Fitting a two-helix minibinder to a Streptomyces dehydrogenase domain

A tyrosine sits in a loop at one edge of this binding site, its ring and hydroxyl beside a patch of leucine and isoleucine bordered by acidic residues. The target is a UDP-glucose/GDP-mannose dehydrogenase C-terminal domain-containing protein from Streptomyces triticiradicis, and the binder has 63 residues. All structures here are computer predictions, and all effects are calculated from their interfaces, not measured.

Target sequence: MGERGRPLTGARILIVGMAYKPGVEDLRESPALEIFDELARQGARVRFTDSMVRAAHVAGDIQESLLSPQTHEWDLVLVHTVHPGDDLTWLDDRDDVLDATYRLDTVAAKETL

Starting binder: MSRFSWREERLELNRRFRARIEEFLENNPDASYEERREFWVDVFVEVIEDFLEARRAFRRAAQ

Predicted starting complex, target first:
């Protein structure tokens, strides 16, 4: 049965937070960049929003941070970085949010870069 | 029947993600940041795939 698409093909995915850690605009070595690129490579329609990062080079192009991501339809909203002062209450009642701010491996075992 | 508890499915996916990261760190205490990031990215792509499949199945069952 080959009619089912791959899970990622055509999936609309929002990444909330591209910076490598809260409170910075620095993208260097951010896991979100690699996640963006890999999801896009597998056929997902990926966008990002980040209150401190206006644009990023991802998937071979320059993409700008979405200003009103809540007005789009998503299959998955991936929360990677939450900056001080961010208001993400628009996510509270959604069923498509995956929390990727789980950084026990980064903070507890080794200081963040 | 508990198969339609999407909230429980999301919590379970998150637990699995955390458990895999903790296991990696426990087994590789000297892993560099780069090695940790590569592992983190690989696991997370798999978790995203599982999430999308589970959510689609849940939504089909709810129709």
């Amino acid at each position: 049965m080959g009619e089912r698409g791959r899970p990622l093909t055509g999936a609309r995915i929002l990444i909330v937070g591209m910076a490598y850690k809260p409170g910075v605009e620095d993208l260097r070595e951010s896991p979100a960049l690699e996640i963006f690129d890999e999801l896009a490579r597998q056929g997902a329609r990926v966008r990002f929003t980040d209150s401190m990062v206006r644009a990023a080079h991802v998937a071979g192009d320059i993409q700008e941070s979405l200003l009103s991501p809540q007005t789009h339809e998503w299959d998955l909203v991936l929360v990677h970085t939450v900056h001080p002062g961010d208001d993400l209450t628009w996510l509270d009642d959604r069923d498509d949010v995956l929390d990727a701010t789980y950084r026990l491996d980064t903070v507890a075992a080794k200081e963040t870069l | 029947m508990s198969r339609f508890s999407w909230r429980e499915e999301r919590l379970e996916l998150n637990r699995r993600f955390r458990a895999r990261i903790e296991e990696f760190l426990e087994n590789n205490p000297d892993a560099s940041y780069e090695e940790r990031r590569e592992f983190w990215v690989d696991v997370f792509v798999e978790v995203i795939e599982d999430f999308l499949e589970a959510r689609r199945a849940f939504r089909r069952a709810a129709q």

Each mutant carries one substitution in the binder and is compared with the reference, the best design up to that point.

Q: E49, on the binder's second helix, rests against target P7 and L8. What does E49D do?

A: The predicted effect is neutral. Aspartate touches the same residues, so the extra length of glutamate seems unnecessary.

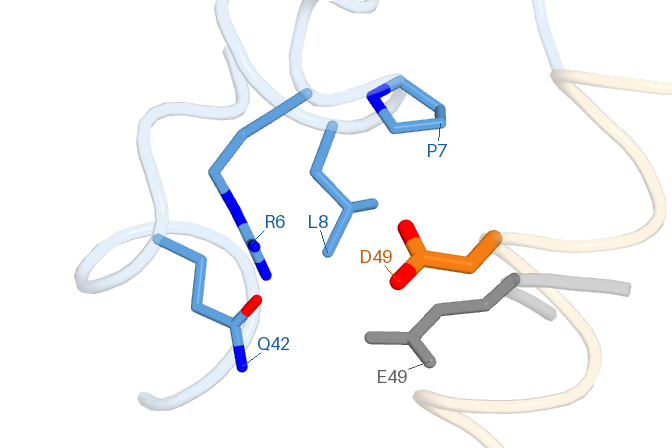
E49D near target P7, L8 and Q42, with the old side chain in gray, the new one in orange and target residues in blue. In every panel, a dashed line is a polar contact in that particular model; only those that persist from model to model count as bonds in the text.

Q: F17, on the binder's first helix, has no consistent contact with the target. How does F17M fare?

A: It is about level by the score. Methionine only grazes target D99 and A100, probably too lightly to matter.

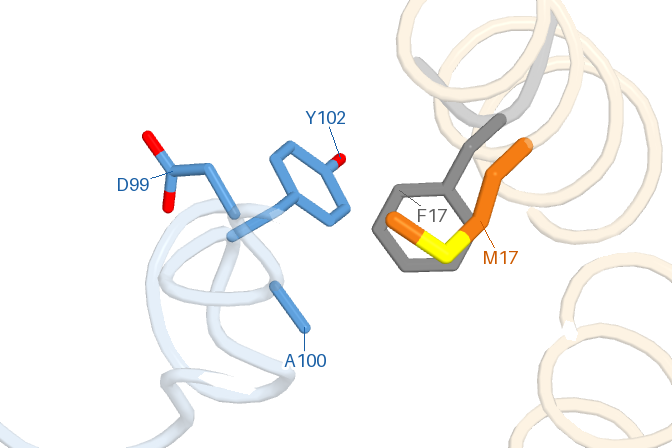
F17M beside target D99, A100 and Y102.

Q: Binder R18, on the first helix, lies against the loop tyrosine, target Y102. What follows from R18D?

A: This mutant is predicted to bind more weakly. Aspartate makes no lasting contact with the target. It is probably too short to cover the ring, and its negative charge may be unwelcome near the acidic target D99.

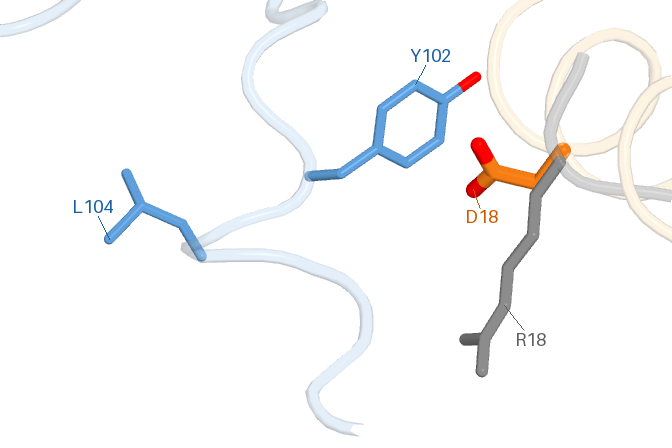
R18D with target Y102 and L104.

Q: Binder L52, on the second helix, touches target L8 and D75. How does L52F compare?

A: Expected affinity is about the same. The ring keeps those contacts and adds target P7, A11, I13 and L76, but the binder shifts, losing the salt bridge from its R37 to target E29 and the hydrogen bond from its R56 to the target P7 backbone. Gains and losses may cancel.

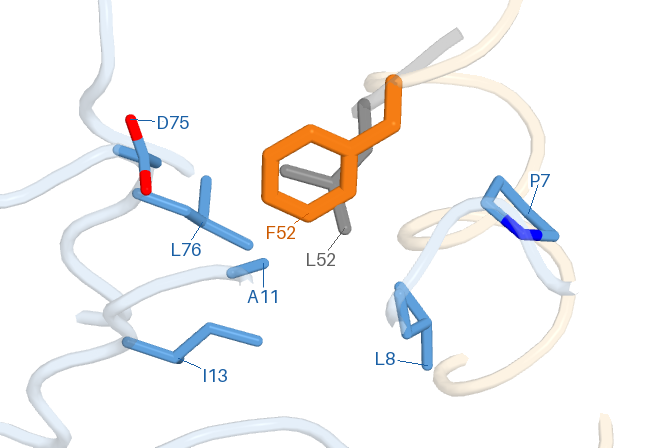
L52F among target P7, L8, A11, I13, D75 and L76.

Q: S32, in the loop between the binder's helices, makes no regular target contact. What about S32T?

A: The score hardly moves. Threonine also stays clear of the target, so its extra methyl group appears to have nothing to meet.

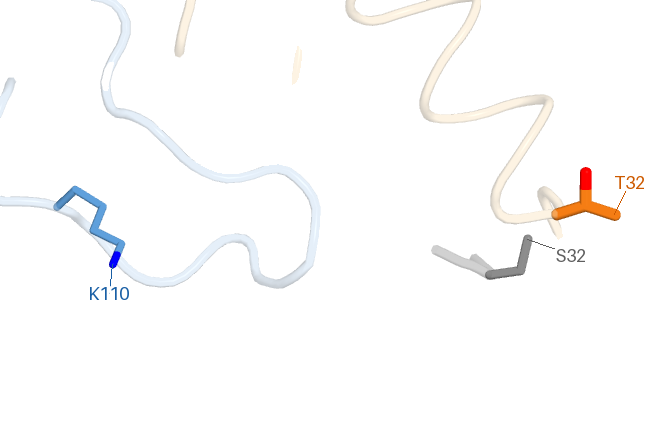
S32T and target K110.

Q: Binder R55, on the second helix, forms a salt bridge with target D95, hydrogen-bonds to its backbone and leans on target D96. What is the effect of R55A?

A: The substitution is expected to hurt. Alanine holds none of these contacts, and binder R37 also slips off target E29. Leaving this acidic loop uncovered is a plausible cause, though the mutant cannot separate lost charge from lost packing.

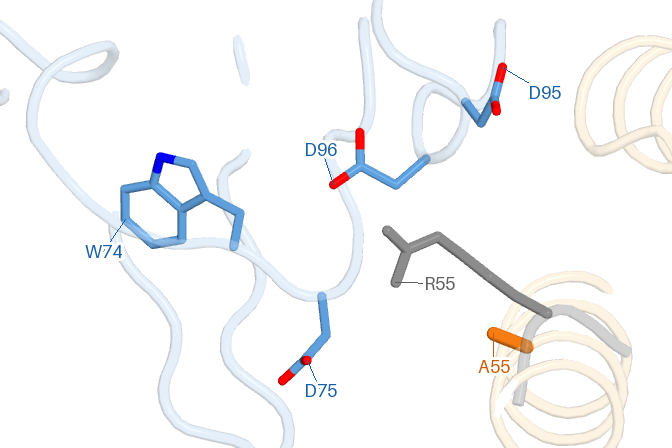
R55A facing target W74, D75, D95 and D96.

Q: Binder I48, midway along the second helix, sits on target L39, L76 and L78. What happens with I48L?

A: The predicted effect is strongly negative. The binder can no longer be placed on the target with confidence, so there are no new contacts to interpret. Leucine has the same volume as isoleucine but branches farther from the backbone, which suggests that this hydrophobic patch is particular about shape.

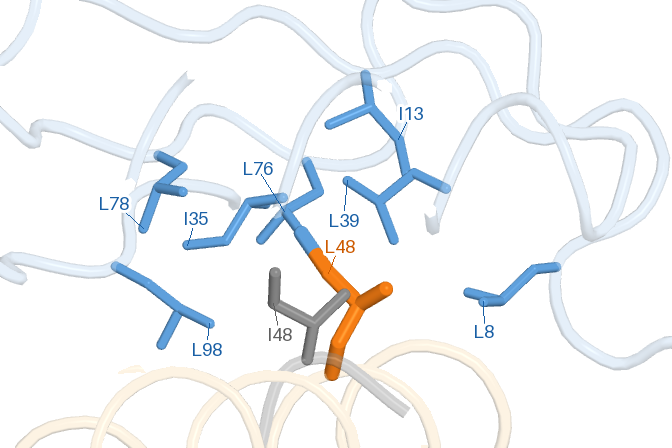
I48L with target L8, I13, I35, L39, L76, L78 and L98.

Q: Back at binder E49, next to target P7 and L8, what comes of E49A?

A: Predicted binding is essentially unchanged. Alanine keeps the contact with target P7 and gives up L8, so the negative charge here appears dispensable.

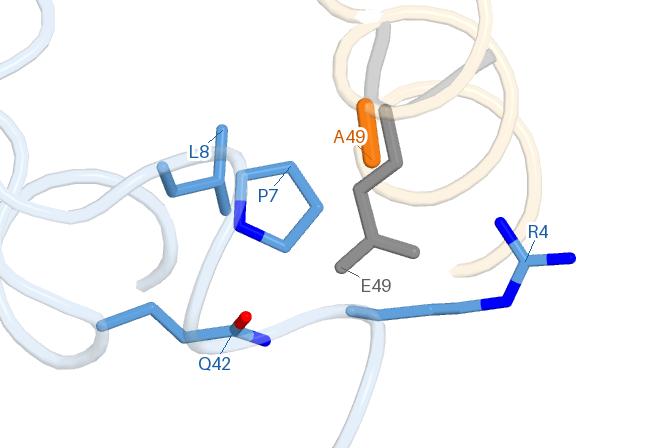
E49A near target R4, P7, L8 and Q42.

Q: And E49Y, which puts an aromatic ring in place of that glutamate beside target P7 and L8?

A: This too ties with the reference by the score. Tyrosine touches only target P7. Small, acidic and aromatic residues all perform alike, as one might expect on the rim of an interface.

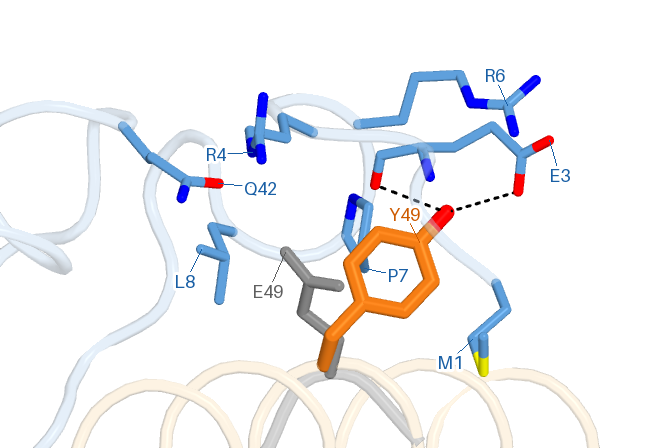
E49Y with nearby target residues including R4, P7, L8 and Q42.

Q: Binder R18 lies on target Y102 in the reference. How does R18Q do?

A: No real change in affinity is expected. Glutamine still rests on the tyrosine, which aspartate did not. A positive charge therefore seems optional, provided the side chain reaches the ring and is not acidic.

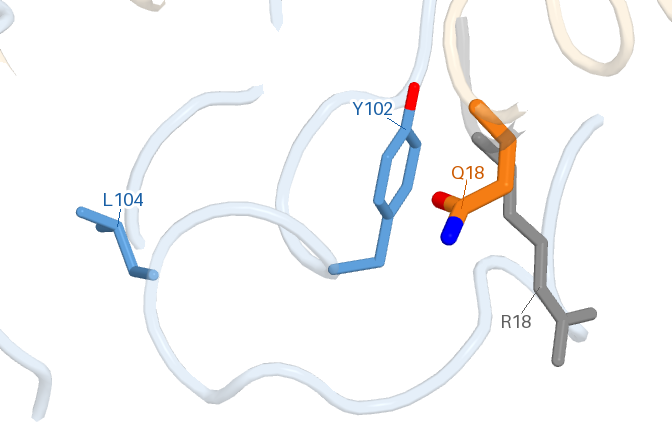
R18Q with target Y102 and L104.

Q: What does R55V do, replacing the arginine that pairs with target D95 and leans on D96?

A: Its predicted effect is neutral. Valine loses the salt bridge and hydrogen bond but stays against target D96, while binder F58 settles onto D95. Set beside alanine, this suggests that enough bulk to cover the loop can stand in for the charge.

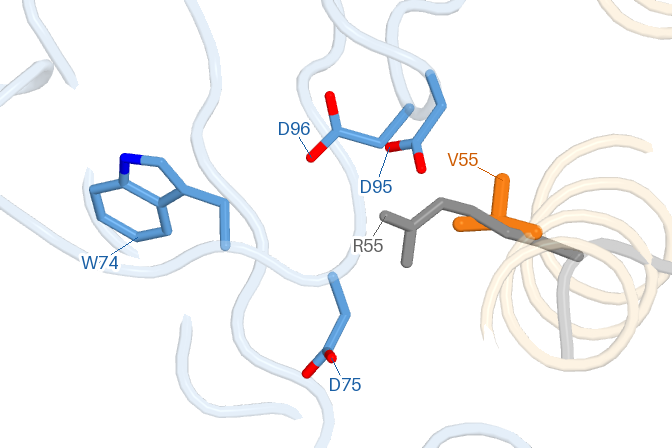
R55V facing target W74, D75, D95 and D96.

Q: E22, on the binder's first helix, has no stable contact with the target. What is the result of E22D?

A: The mutant is superior by the score and becomes the reference. Aspartate touches target Y102 and hydrogen-bonds to it, probably because the shorter, less mobile side chain holds its carboxylate within reach of the hydroxyl.

Other contacts appear too. Binder R18 forms a salt bridge with target D99, binder R10 hydrogen-bonds to the target V97 backbone, and binder Y33 meets target Y20. The benefit may be spread over this closer seating.

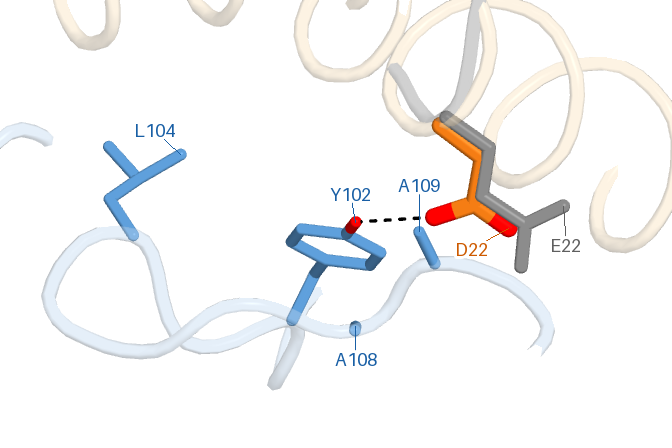
E22D with target Y102, L104, A108 and A109.

Q: Binder W6, early in the first helix, lies on target D95 and hydrogen-bonds to its backbone. On the E22D background, how does W6K fare?

A: It is predicted to bind about as tightly as the reference. Lysine still lies on target D95 but loses the hydrogen bond and forms no salt bridge, and binder E9 comes close to the like charge of D95. The indole does not appear essential.

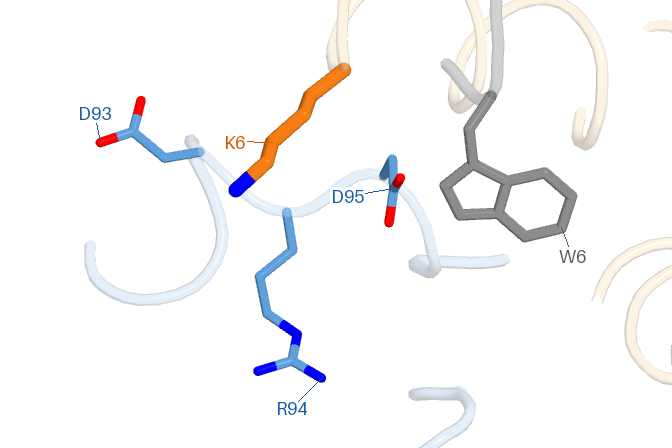
W6K near target D93, R94 and D95, with the old binder laid onto the new pose.

Q: Binder F44, a helical turn from I48, now touches target L78, L98 and A100. What does F44M do?

A: It is expected to enhance affinity greatly, and it joins E22D in the reference. Methionine keeps target L78 and A100 and trades L98 for I35. A flexible, unbranched side chain may follow this hydrophobic surface better than a rigid ring.

The surroundings adjust as well. Binder R18 leaves target Y102 and hydrogen-bonds to the T101 backbone, binder Y33 reaches target D105, and binder L52 reaches target A11. The contacts alone do not explain why the gain is so large.

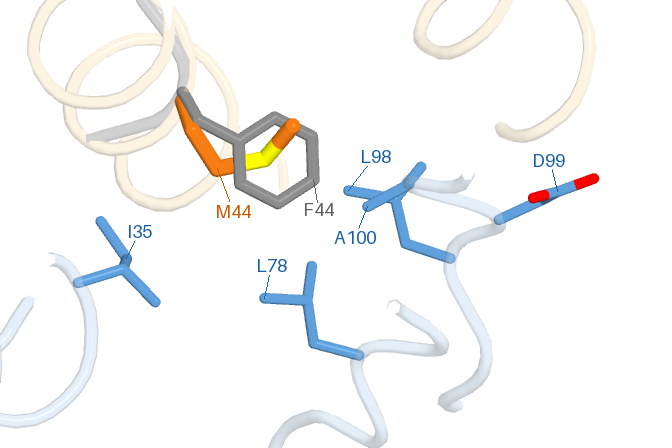
F44M among target I35, L78, L98, D99 and A100.

Q: Binder I21, on the first helix, rests on target Y102. What about I21V?

A: The two are comparable by the score. Valine still touches the tyrosine, so the missing carbon seems to contribute little.

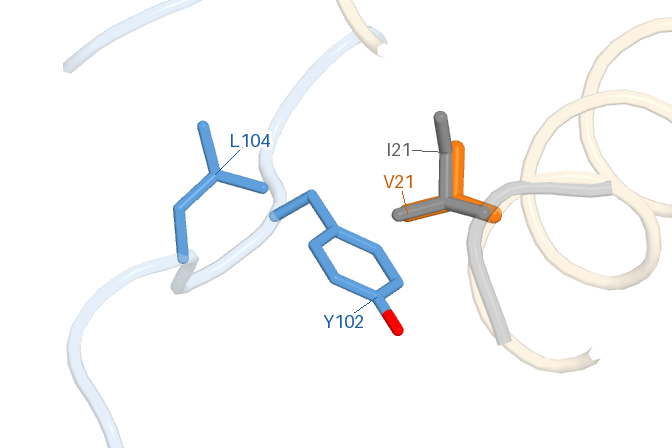
I21V with target Y102 and L104.

Q: Binder I48 still sits on target L39, L76 and L78. What is the outcome of I48A?

A: The substitution is expected to reduce affinity. Alanine merely brushes target L39 and L76 and loses L78, probably leaving a gap in the core. Leucine fared worse still, though in an earlier background, so this position seems to need both the bulk and the shape of isoleucine.

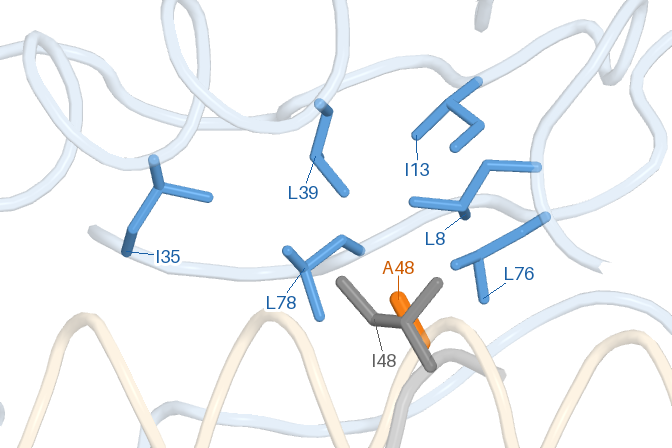
I48A with target L8, I13, I35, L39, L76 and L78.

Q: Binder N14, on the first helix, hydrogen-bonds to the backbone of target D99. How does N14T compare?

A: The predicted effect is positive, and N14T is carried forward with E22D and F44M. Threonine preserves the hydrogen bond and also packs against target D99, likely because it offers a methyl group alongside its hydroxyl. Binder R18 returns to target Y102, and binder R36 reaches target V107.

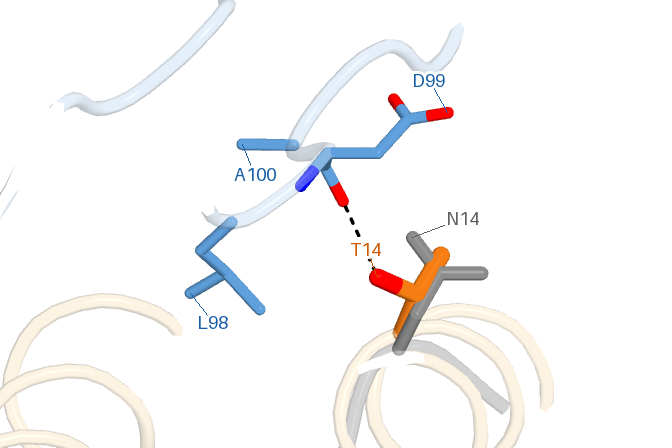
N14T beside target L98, D99 and A100.

Q: In this reference, binder E49 touches only target L8. What does E49D do here?

A: Once again, predicted binding stays about the same. Aspartate touches target P7 instead of L8, and the position appears as tolerant as it did in the starting design.

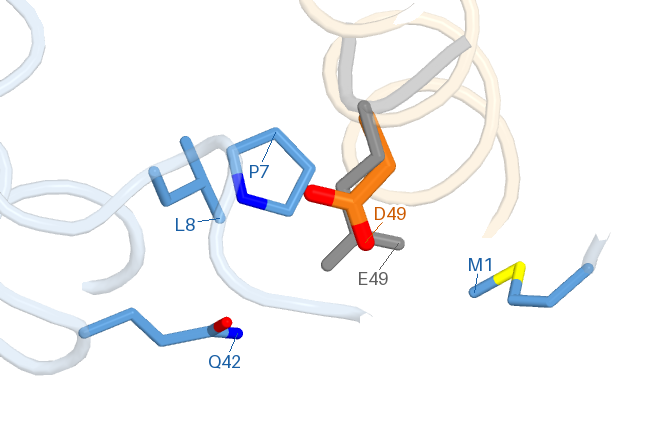
E49D near target M1, P7, L8 and Q42.

Q: Binder W40, on the second helix, covers target P31, I35, H80 and L104. What is the effect of W40F?

A: It is expected neither to help nor to hurt. Phenylalanine keeps all those contacts and adds target Y102, so a smaller aromatic ring seems sufficient. The reference stays as it is.

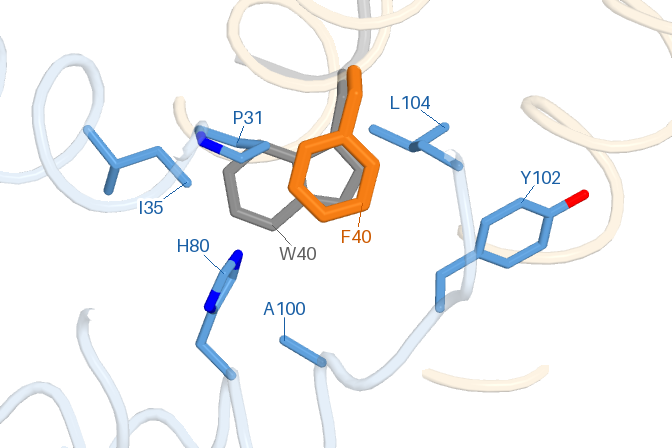
W40F among target P31, I35, H80, A100, Y102 and L104.

The best design overall is N14T+E22D+F44M. It is far superior to the starting binder by the score, and its interface is predicted with confidence.

Final binder: MSRFSWREERLELTRRFRARIDEFLENNPDASYEERREFWVDVMVEVIEDFLEARRAFRRAAQ

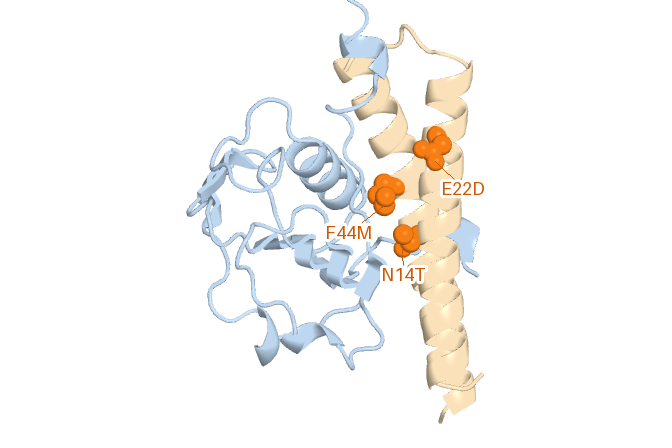
The whole final complex, with the target in pale blue, the binder in pale orange and the side chains that differ from the start as orange spheres.

What does this target want from a binder? The predictions favor a closely fitted hydrophobic core on the second helix. Isoleucine at binder position 48 covers target I35, L39, L76 and L78, and methionine at 44 suits the neighboring surface far better than phenylalanine. Either tryptophan or phenylalanine serves at 40, and either leucine or phenylalanine at 52.

Along the first helix, the predictions favor short polar side chains that meet the loop from target D99 to Y102: threonine at binder position 14 for the D99 backbone, and aspartate at 22 for the tyrosine. That ring is also covered by arginine or glutamine at 18 and isoleucine or valine at 21. Over target D95 and D96, binder position 55 needs some bulk, which arginine or valine supplies.

The substitutions to avoid, by these predictions, are leucine or alanine at binder position 48, aspartate at 18 and alanine at 55. Those tried at 6, 17, 32 and 49 make little difference. Touching more target residues is no guarantee of a predicted gain, and even a swap as modest as isoleucine to leucine can undo the modelled interface when it falls in the core.